User: What chemical problem does this site on the DUF6471 domain-containing protein from Alphaproteobacteria pose?

Advisor: Its helices and loops mix acidic, basic and nonpolar side chains, so an antibody must pair charges and bury greasy surface side by side. All structures and binding changes here are computed, and none is confirmed by measurement.

User: Here are the sequences, numbered sequentially along each chain.

Target: MSDVDAMYQTRAKNILKAELKRRGLTYRELAERLTNLGSPESERNLTNKISRGSFTTAFFIMCMDAIGAKDVQLA

Starting antibody Fv: VH: QVQLQQSAAELARPGASVKMSCKASGYTPYVQKDHWVKQRPGQGLEWIGYIITRYDYTEYNQNFKDKTTLTADKSSSTAYMQLNSLTSEDSAVYYCARLGPGKDGDYWGQGTLVTVSA VL: DIVLTQSPASLAVSLGQRATISCRASESVIKKDYQVMNWFQQTPGQPPKLLIYGASNLASGVPARFSGSGSGTDFSLNIHPMEEDDTAMYFCQQGKKSPVTFGGGTKLEIK

Structure prediction before any mutation:
């Protein structure tokens, strides 16, 4: 994995974590909402997936729907 | 606190159609599924389908695909279910539900009784 | 369709004793290492109420005397100690595969 790939994985992780923090949501609460949307997720597996930062765009969008984010600021 | 208010009981003749509503009190900022469930008297529960209002996305139990139509009005936070070509087998209580495991719990409407009689 | 078979169909339990209700699925309800198996309680004239989700997780506001166990195809709901308010119908429900299906129900009452 290249240094730039690792940097962007870290940016993806941090953007998702920031949206959760802005809303006061825990990984447990996110996992419950993803399960309700039809993508069952344990808190443990969710934590690992977010930590890696290599999650798909579809997963990221589902997370935004689950937390009620309509837009995300990249810069 | 979300509450689901369903429309009043329906009395209909065979072959008619009825359309019932499920209105959520308050708006939640996140995306949820509005499920519909049938229960005949003294019987178990049958899942009909759900709608995701944000995207007009529906998923139906194939057994109900030709019987039911799920729609929604996002501006009023109201989901609708229409039953077509009514028979006596459609006489039941119909529930709408938002299934939210964990801390938030689940939310069910009070049910709409449909009675089909000749 | 995934068929859920509950047993027994009816159960009477003395106050303070243990009630055990089983649910057997016709195929595994595991999706991404999650058991998509839930338990609902329904008292007469009321809508169902979620008790257990993900086979073993207690839903909000549900007393600790309720517990769920099992994996794959074999699941149980336990109530200990049995209390008078627990007289109700109980349903298991899977959401792994469309259509969502429910068990046939178990009527639980005080002996």
């Amino acid at each position: 994995m290249s240094d730039v790939d690792a940097m962007y994985q870290t940016r993806a992780k941090n953007i998702l974590k920031a949206e959760l923090k802005r809303r006061g949501l825990t990984y447990r609460e996110l996992a419950e909402r993803l399960t309700n949307l039809g993508s069952p997720e344990s808190e443990r597996n969710l934590t690992n997936k977010i930590s890696r930062g290599s999650f798909t765009t579809a997963f990221f969008i589902m997370c935004m729907d689950a937390i009620g984010a309509k837009d995300v600021q990249l810069a | 606190q979300v509450q689901l208010q369903q429309s009043a009981a329906e009395l209909a003749r065979p072959g008619a159609s009825v359309k019932m509503s499920c209105k959520a009190s308050g708006y939640t900022p996140y995306v949820q599924k509005d499920h519909w469930v049938k229960q005949r008297p003294g019987q178990g529960l049958e899942w009909i389908g759900y709608i995701i209002t944000r995207y007009d996305y529906t998923e139906y139990n194939q057994n109900f695909k030709d019987k039911t139509t799920l729609t929604a009005d996002k501006s009023s936070s109201t989901a609708y279910m229409q039953l077509n070509s009514l028979t006596s087998e459609d006489s039941a209580v119909y529930y709408c539900a938002r299934l939210g495991p964990g801390k938030d719990g689940d939310y069910w409407g009070q049910g709409t009784l449909v009675t089909v009689s000749a | 369709d995934i068929v859920l078979t509950q047993s027994p169909a009816s159960l009477a339990v003395s106050l303070g004793q243990r009630a055990t209700i089983s649910c057997r699925a016709s195929e595994s309800v595991i999706k991404k290492d999650y058991q998509v198996m839930n338990w609902f309680q329904q008292t007469p004239g009321q809508p169902p109420k979620l008790l257990i989700y993900g086979a073993s997780n207690l839903a909000s506001g549900v007393p600790a005397r309720f517990s769920g166990s099992g994996s794959g195809t074999d699941f149980s709901l336990n109530i200990h100690p049995m209390e008078e308010d627990d007289t109700a119908m109980y349903f298991c429900q899977q959401g792994k595969k469309s259509p969502v299906t429910f068990g046939g129900g178990t009527k639980l009452e005080i002996k």

What does the first trial, heavy-chain V31Y with light-chain Y34Q, do?

Advisor: V31 rests against target L37 and D65, sharing a backbone hydrogen bond with D65, while Y34 lies against target T35 and P40. The pair is predicted to destabilize the complex greatly. No reliable pose emerges, and either substitution could be responsible.

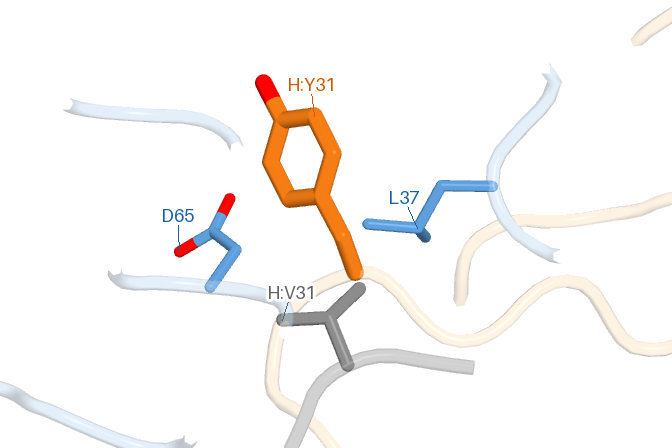
Heavy-chain V31Y overlaid on the earlier pose near target L37 and D65, with the old side chain gray, the new orange and target residues blue. In every panel, a dashed line is a polar contact in that particular model; a bond that most other predictions lack is treated as absent in the text.

User: And heavy-chain Y30H with light-chain D33N?

Advisor: Y30 contacts target R33, A66 and I67; D33 hydrogen-bonds to target N45. Predicted affinity is about unchanged. H30 keeps those contacts and adds a hydrogen bond to target R33, while N33 loses steady contact, so the effects may cancel.

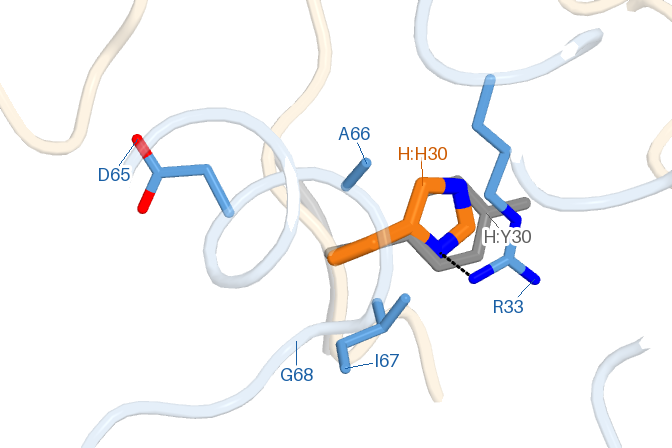
Heavy-chain Y30H beside target R33, A66 and I67.

User: What about heavy-chain V31L/Y55R?

Advisor: Both original residues meet target D65, V31 through its backbone and Y55 through a hydrogen bond and packing. The variant underperforms in silico. Without a dependable pose, contacts cannot explain why.

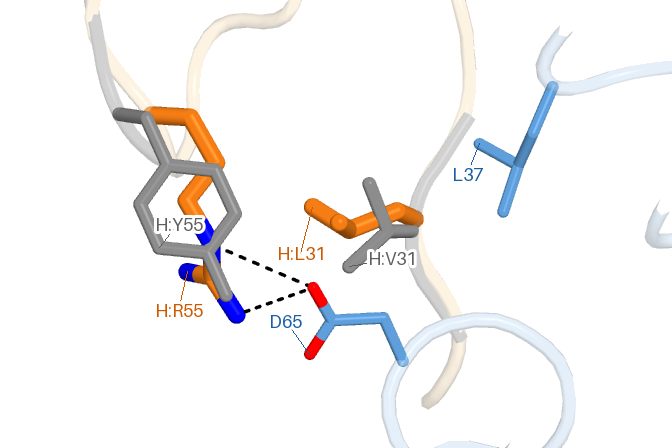
Heavy-chain V31L/Y55R near target L37 and D65.

User: Does heavy-chain D104E change anything?

Advisor: D104 only grazes target R33. The prediction comes out about level, so the starting design remains the current lead. The longer glutamate forms a salt bridge with that arginine, but light-chain K31 loses its hydrogen bond to target G38 as light-chain K32 gains one to N45.

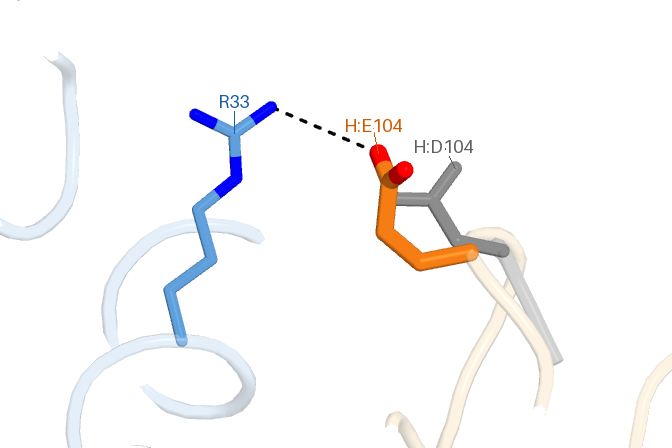
Heavy-chain D104E beside target R33.

User: How does heavy-chain Y55R/P101M fare?

Advisor: Y55 hydrogen-bonds to target D65, and P101 sits against target N36. This pair comes out ahead in the prediction and becomes the current lead. R55 takes over the salt bridge to D65 from heavy-chain R54. M101 reaches target T35 and makes a backbone hydrogen bond to N36, plausibly helped by shedding proline's constraints. Neither substitution is isolated, though the result casts suspicion on V31L in the earlier pairing.

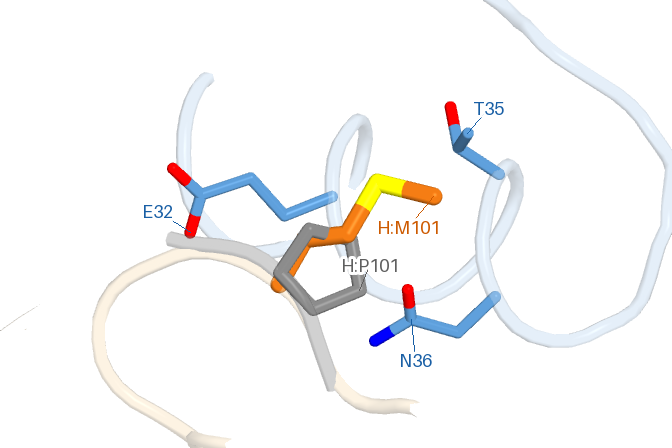
Heavy-chain P101M near target E32, T35 and N36.

User: And light-chain D33N alone?

Advisor: D33 still hydrogen-bonds to target N45. Predicted affinity is higher, and the substitution is kept. N33 retains the bond and adds packing, while light-chain K32 gains contact with target E41 and a backbone hydrogen bond with S42. The neutral amide may let this loop settle closer, although its earlier pairing with Y30H shows no gain.

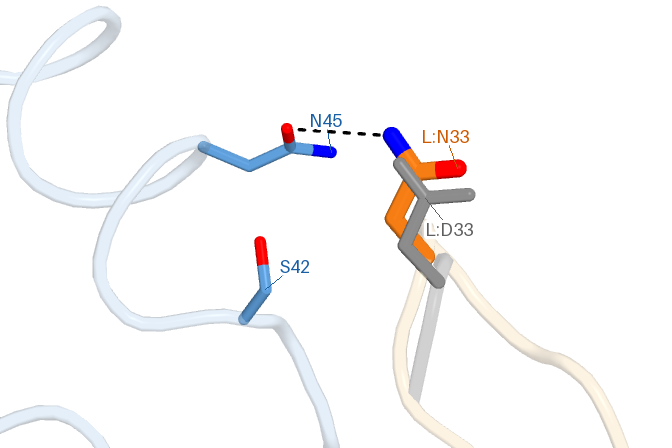
Light-chain D33N near target S42 and N45.

User: What about heavy-chain V31Y alone?

Advisor: V31 holds target D65 through packing and its backbone bond. Tyrosine is expected to hurt badly, and no trustworthy pose results. The ring probably crowds a spot sized for valine.

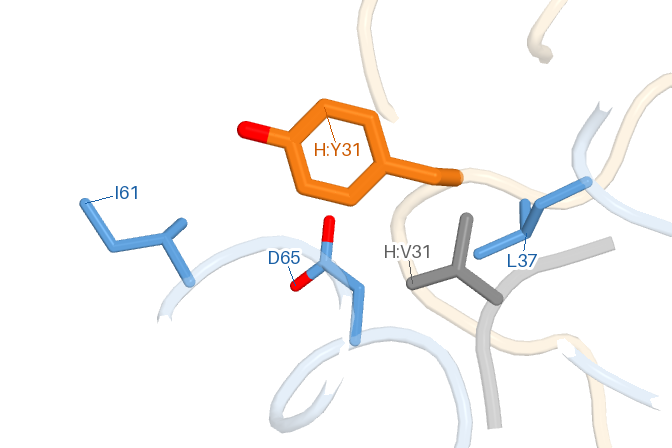
Heavy-chain V31Y overlaid on the earlier pose near target L37, I61 and D65.

User: What happens with heavy-chain D104L and light-chain K31V?

Advisor: In the current lead, D104 forms a salt bridge with target R33, and K31 leans on target P40. The variant comes out far behind in the prediction. Both replacements touch the same partners, but the bridge disappears, as do light-chain K32's backbone bonds to target S42 and N45. Either loss could matter.

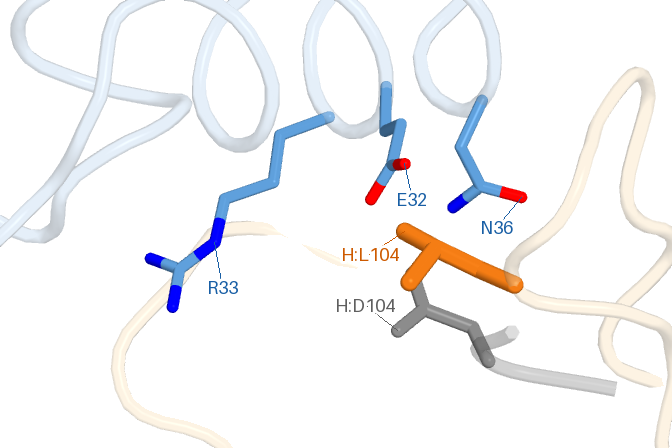
Heavy-chain D104L near target E32, R33 and N36, with the old binder overlaid on the new pose.

User: And heavy-chain P29D/G100H?

Advisor: P29 just brushes target G68, and G100 target N36. The pair outperforms the current lead in silico and replaces it. D29 skims target I67 and G68, and H100 remains marginal, so the contacts do not explain the gain.

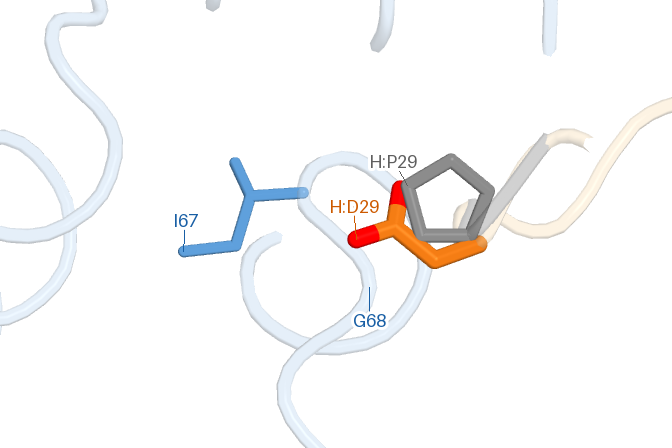
Heavy-chain P29D near target I67 and G68.

User: What does heavy-chain K33R/H100G do?

Advisor: K33 lies against target L37 and hydrogen-bonds to its backbone; H100 hardly reaches target N36. These substitutions are predicted to stabilize the complex, and both carry forward. Heavy-chain R33 still rests on L37 but bonds to the N36 backbone, while heavy-chain M101 gains packing on target E32 and T35. Arginine's reach may suit this helix end, though the restored glycine could also contribute.

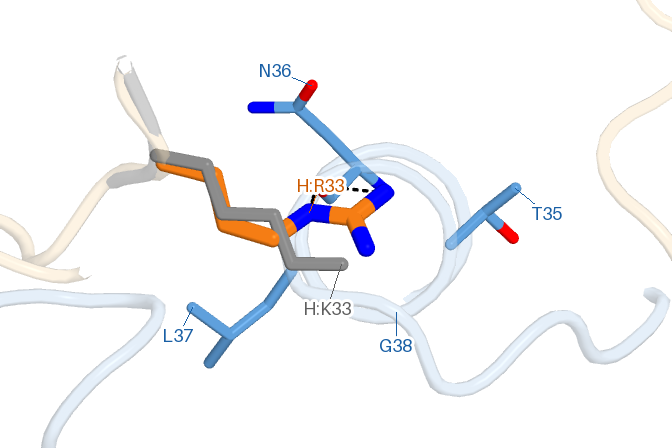
Heavy-chain K33R near target T35, N36, L37 and G38.

User: How about heavy-chain Y30L/V31D?

Advisor: Y30 covers target R33, A66 and I67, and V31 meets target L37 and D65. Predicted affinity is far lower, with no credible pose. Placing a carboxylate beside D65 and losing the aromatic ring are both plausible causes.

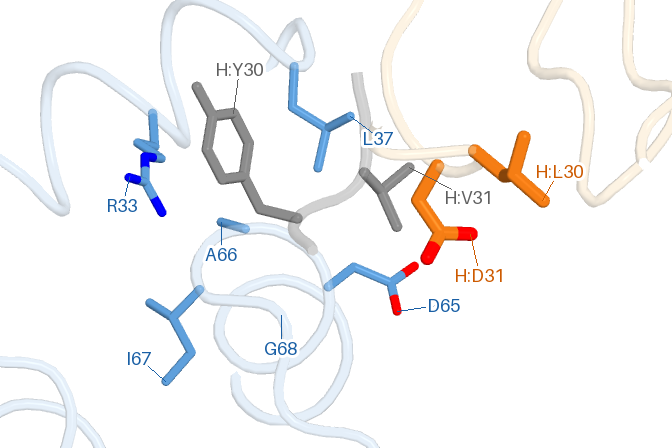
Heavy-chain Y30L/V31D overlaid on the earlier pose near target R33, L37, D65, A66 and I67.

User: And heavy-chain D29Y/R33S?

Advisor: D29 skims target I67 and G68; heavy-chain R33 bonds to the target N36 backbone and rests on L37. The variant underperforms heavily in silico. Y29 gains packing and a hydrogen bond to target R33, while S33 keeps the N36 bond but leaves L37. That lost coverage may be costly, though Y29 could share the blame.

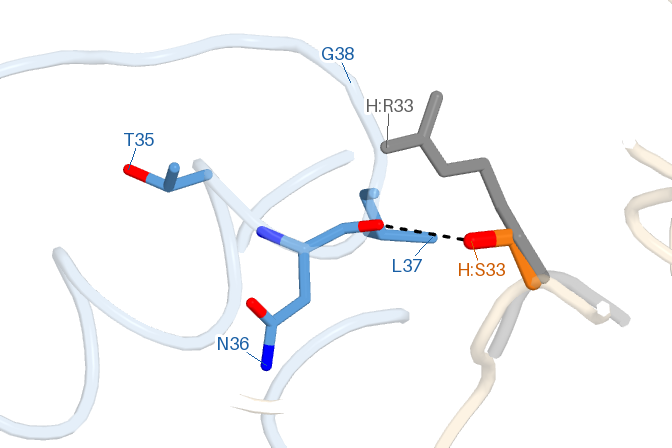
Heavy-chain R33S near target T35, N36, L37 and G38.

User: What about heavy-chain K103Y with light-chain Y34R?

Advisor: K103 grazes target E29 and E32, and Y34 lies across target T35, E41 and S42. The pair is expected to hurt considerably. Y103 contacts E29, and R34 adds a salt bridge to E32 and hydrogen bonds to T35 and E41. However, heavy-chain D104 loses its bridge and M101 its E32 contact, suggesting that the new interactions displace more useful ones.

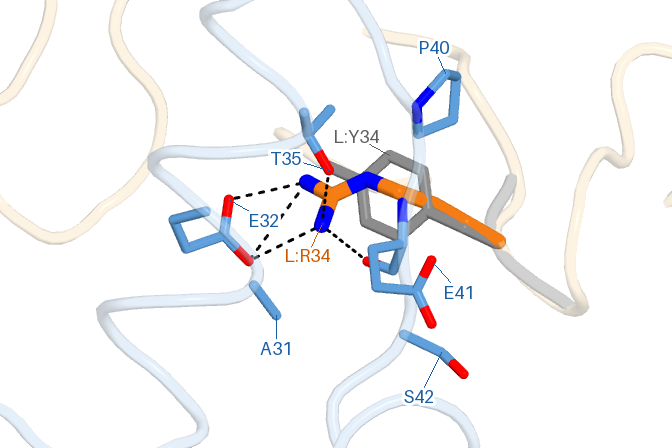
Light-chain Y34R near target E32, T35, E41 and S42.

User: Does light-chain N57S matter?

Advisor: N57 hydrogen-bonds to target R28. Predicted affinity is essentially the same, and the current lead stands. Serine makes no lasting contact, so that bond probably contributes little.

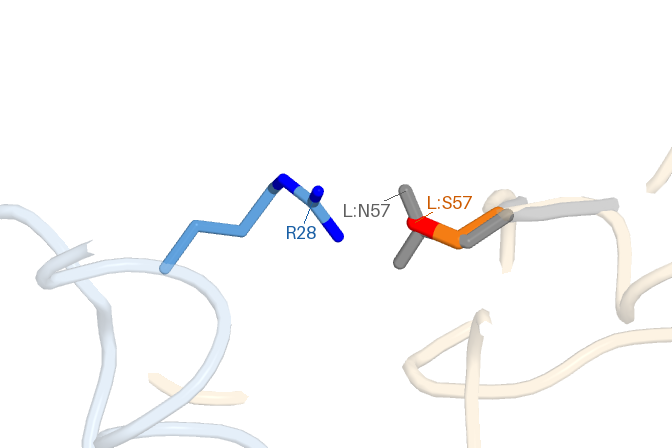
Light-chain N57S beside target R28.

User: And heavy-chain D29R/L99F?

Advisor: D29 lightly touches target I67 and G68, as L99 does target N36. The pair comes out behind in the prediction. R29 only brushes G68, F99 makes a backbone bond to N36, and heavy-chain M101 shifts from target E32 to N36. That shift or the charge reversal might be responsible.

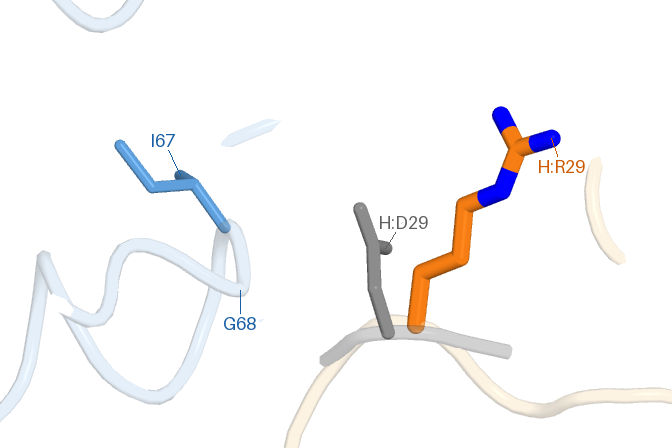
Heavy-chain D29R near target I67 and G68.

User: What of heavy-chain R33F with light-chain V36L?

Advisor: Heavy-chain R33 engages target N36 and L37, and V36 rests on target P40. Together the substitutions are predicted to destabilize the complex severely, leaving no reliable pose. Phenylalanine's side chain cannot hydrogen-bond to the target backbone, and leucine may crowd P40.

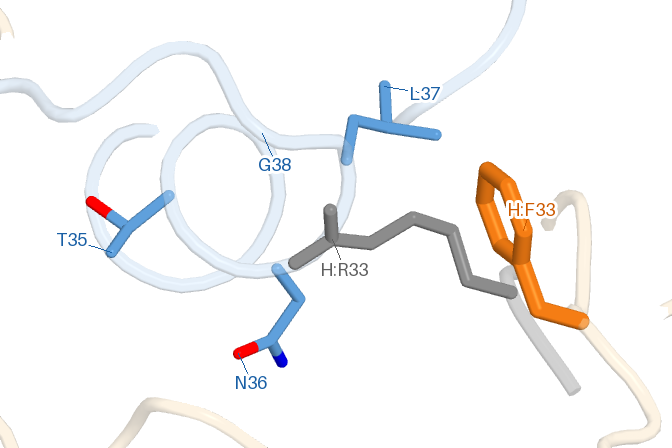
Heavy-chain R33F near target T35, N36, L37 and G38.

User: Which design is best overall?

Advisor: The one with heavy-chain P29D/K33R/Y55R/P101M and light-chain D33N. It comes out far ahead of the start in the prediction, with a confidently modelled interface.

Final design: VH: QVQLQQSAAELARPGASVKMSCKASGYTDYVQRDHWVKQRPGQGLEWIGYIITRRDYTEYNQNFKDKTTLTADKSSSTAYMQLNSLTSEDSAVYYCARLGMGKDGDYWGQGTLVTVSA VL: DIVLTQSPASLAVSLGQRATISCRASESVIKKNYQVMNWFQQTPGQPPKLLIYGASNLASGVPARFSGSGSGTDFSLNIHPMEEDDTAMYFCQQGKKSPVTFGGGTKLEIK

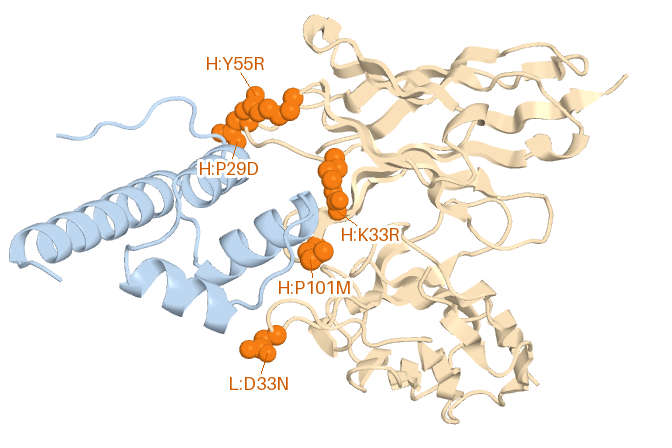
The final complex, with the target pale blue, the binder pale orange and side chains that differ from the start as orange spheres.

User: So what does this target want from a binder?

Advisor: In the heavy chain, the predictions favor a ring at position 30 over target A66 and I67, compact V31 against L37 and D65, and a long hydrogen-bond donor at 33 that covers L37. They also favor R55 opposite target D65, flexible M101 along E32 and T35, and an acid at 104 facing target R33.

In the light chain, they favor neutral N33, with K31, K32, Y34 and V36 fitted around the target's P40 to S42 loop.

They argue most clearly against a bulky ring at heavy-chain 31. Paired trials also caution against shortening heavy-chain 33, removing the charge at heavy-chain 104, replacing light-chain Y34, or adding contacts that displace existing ones.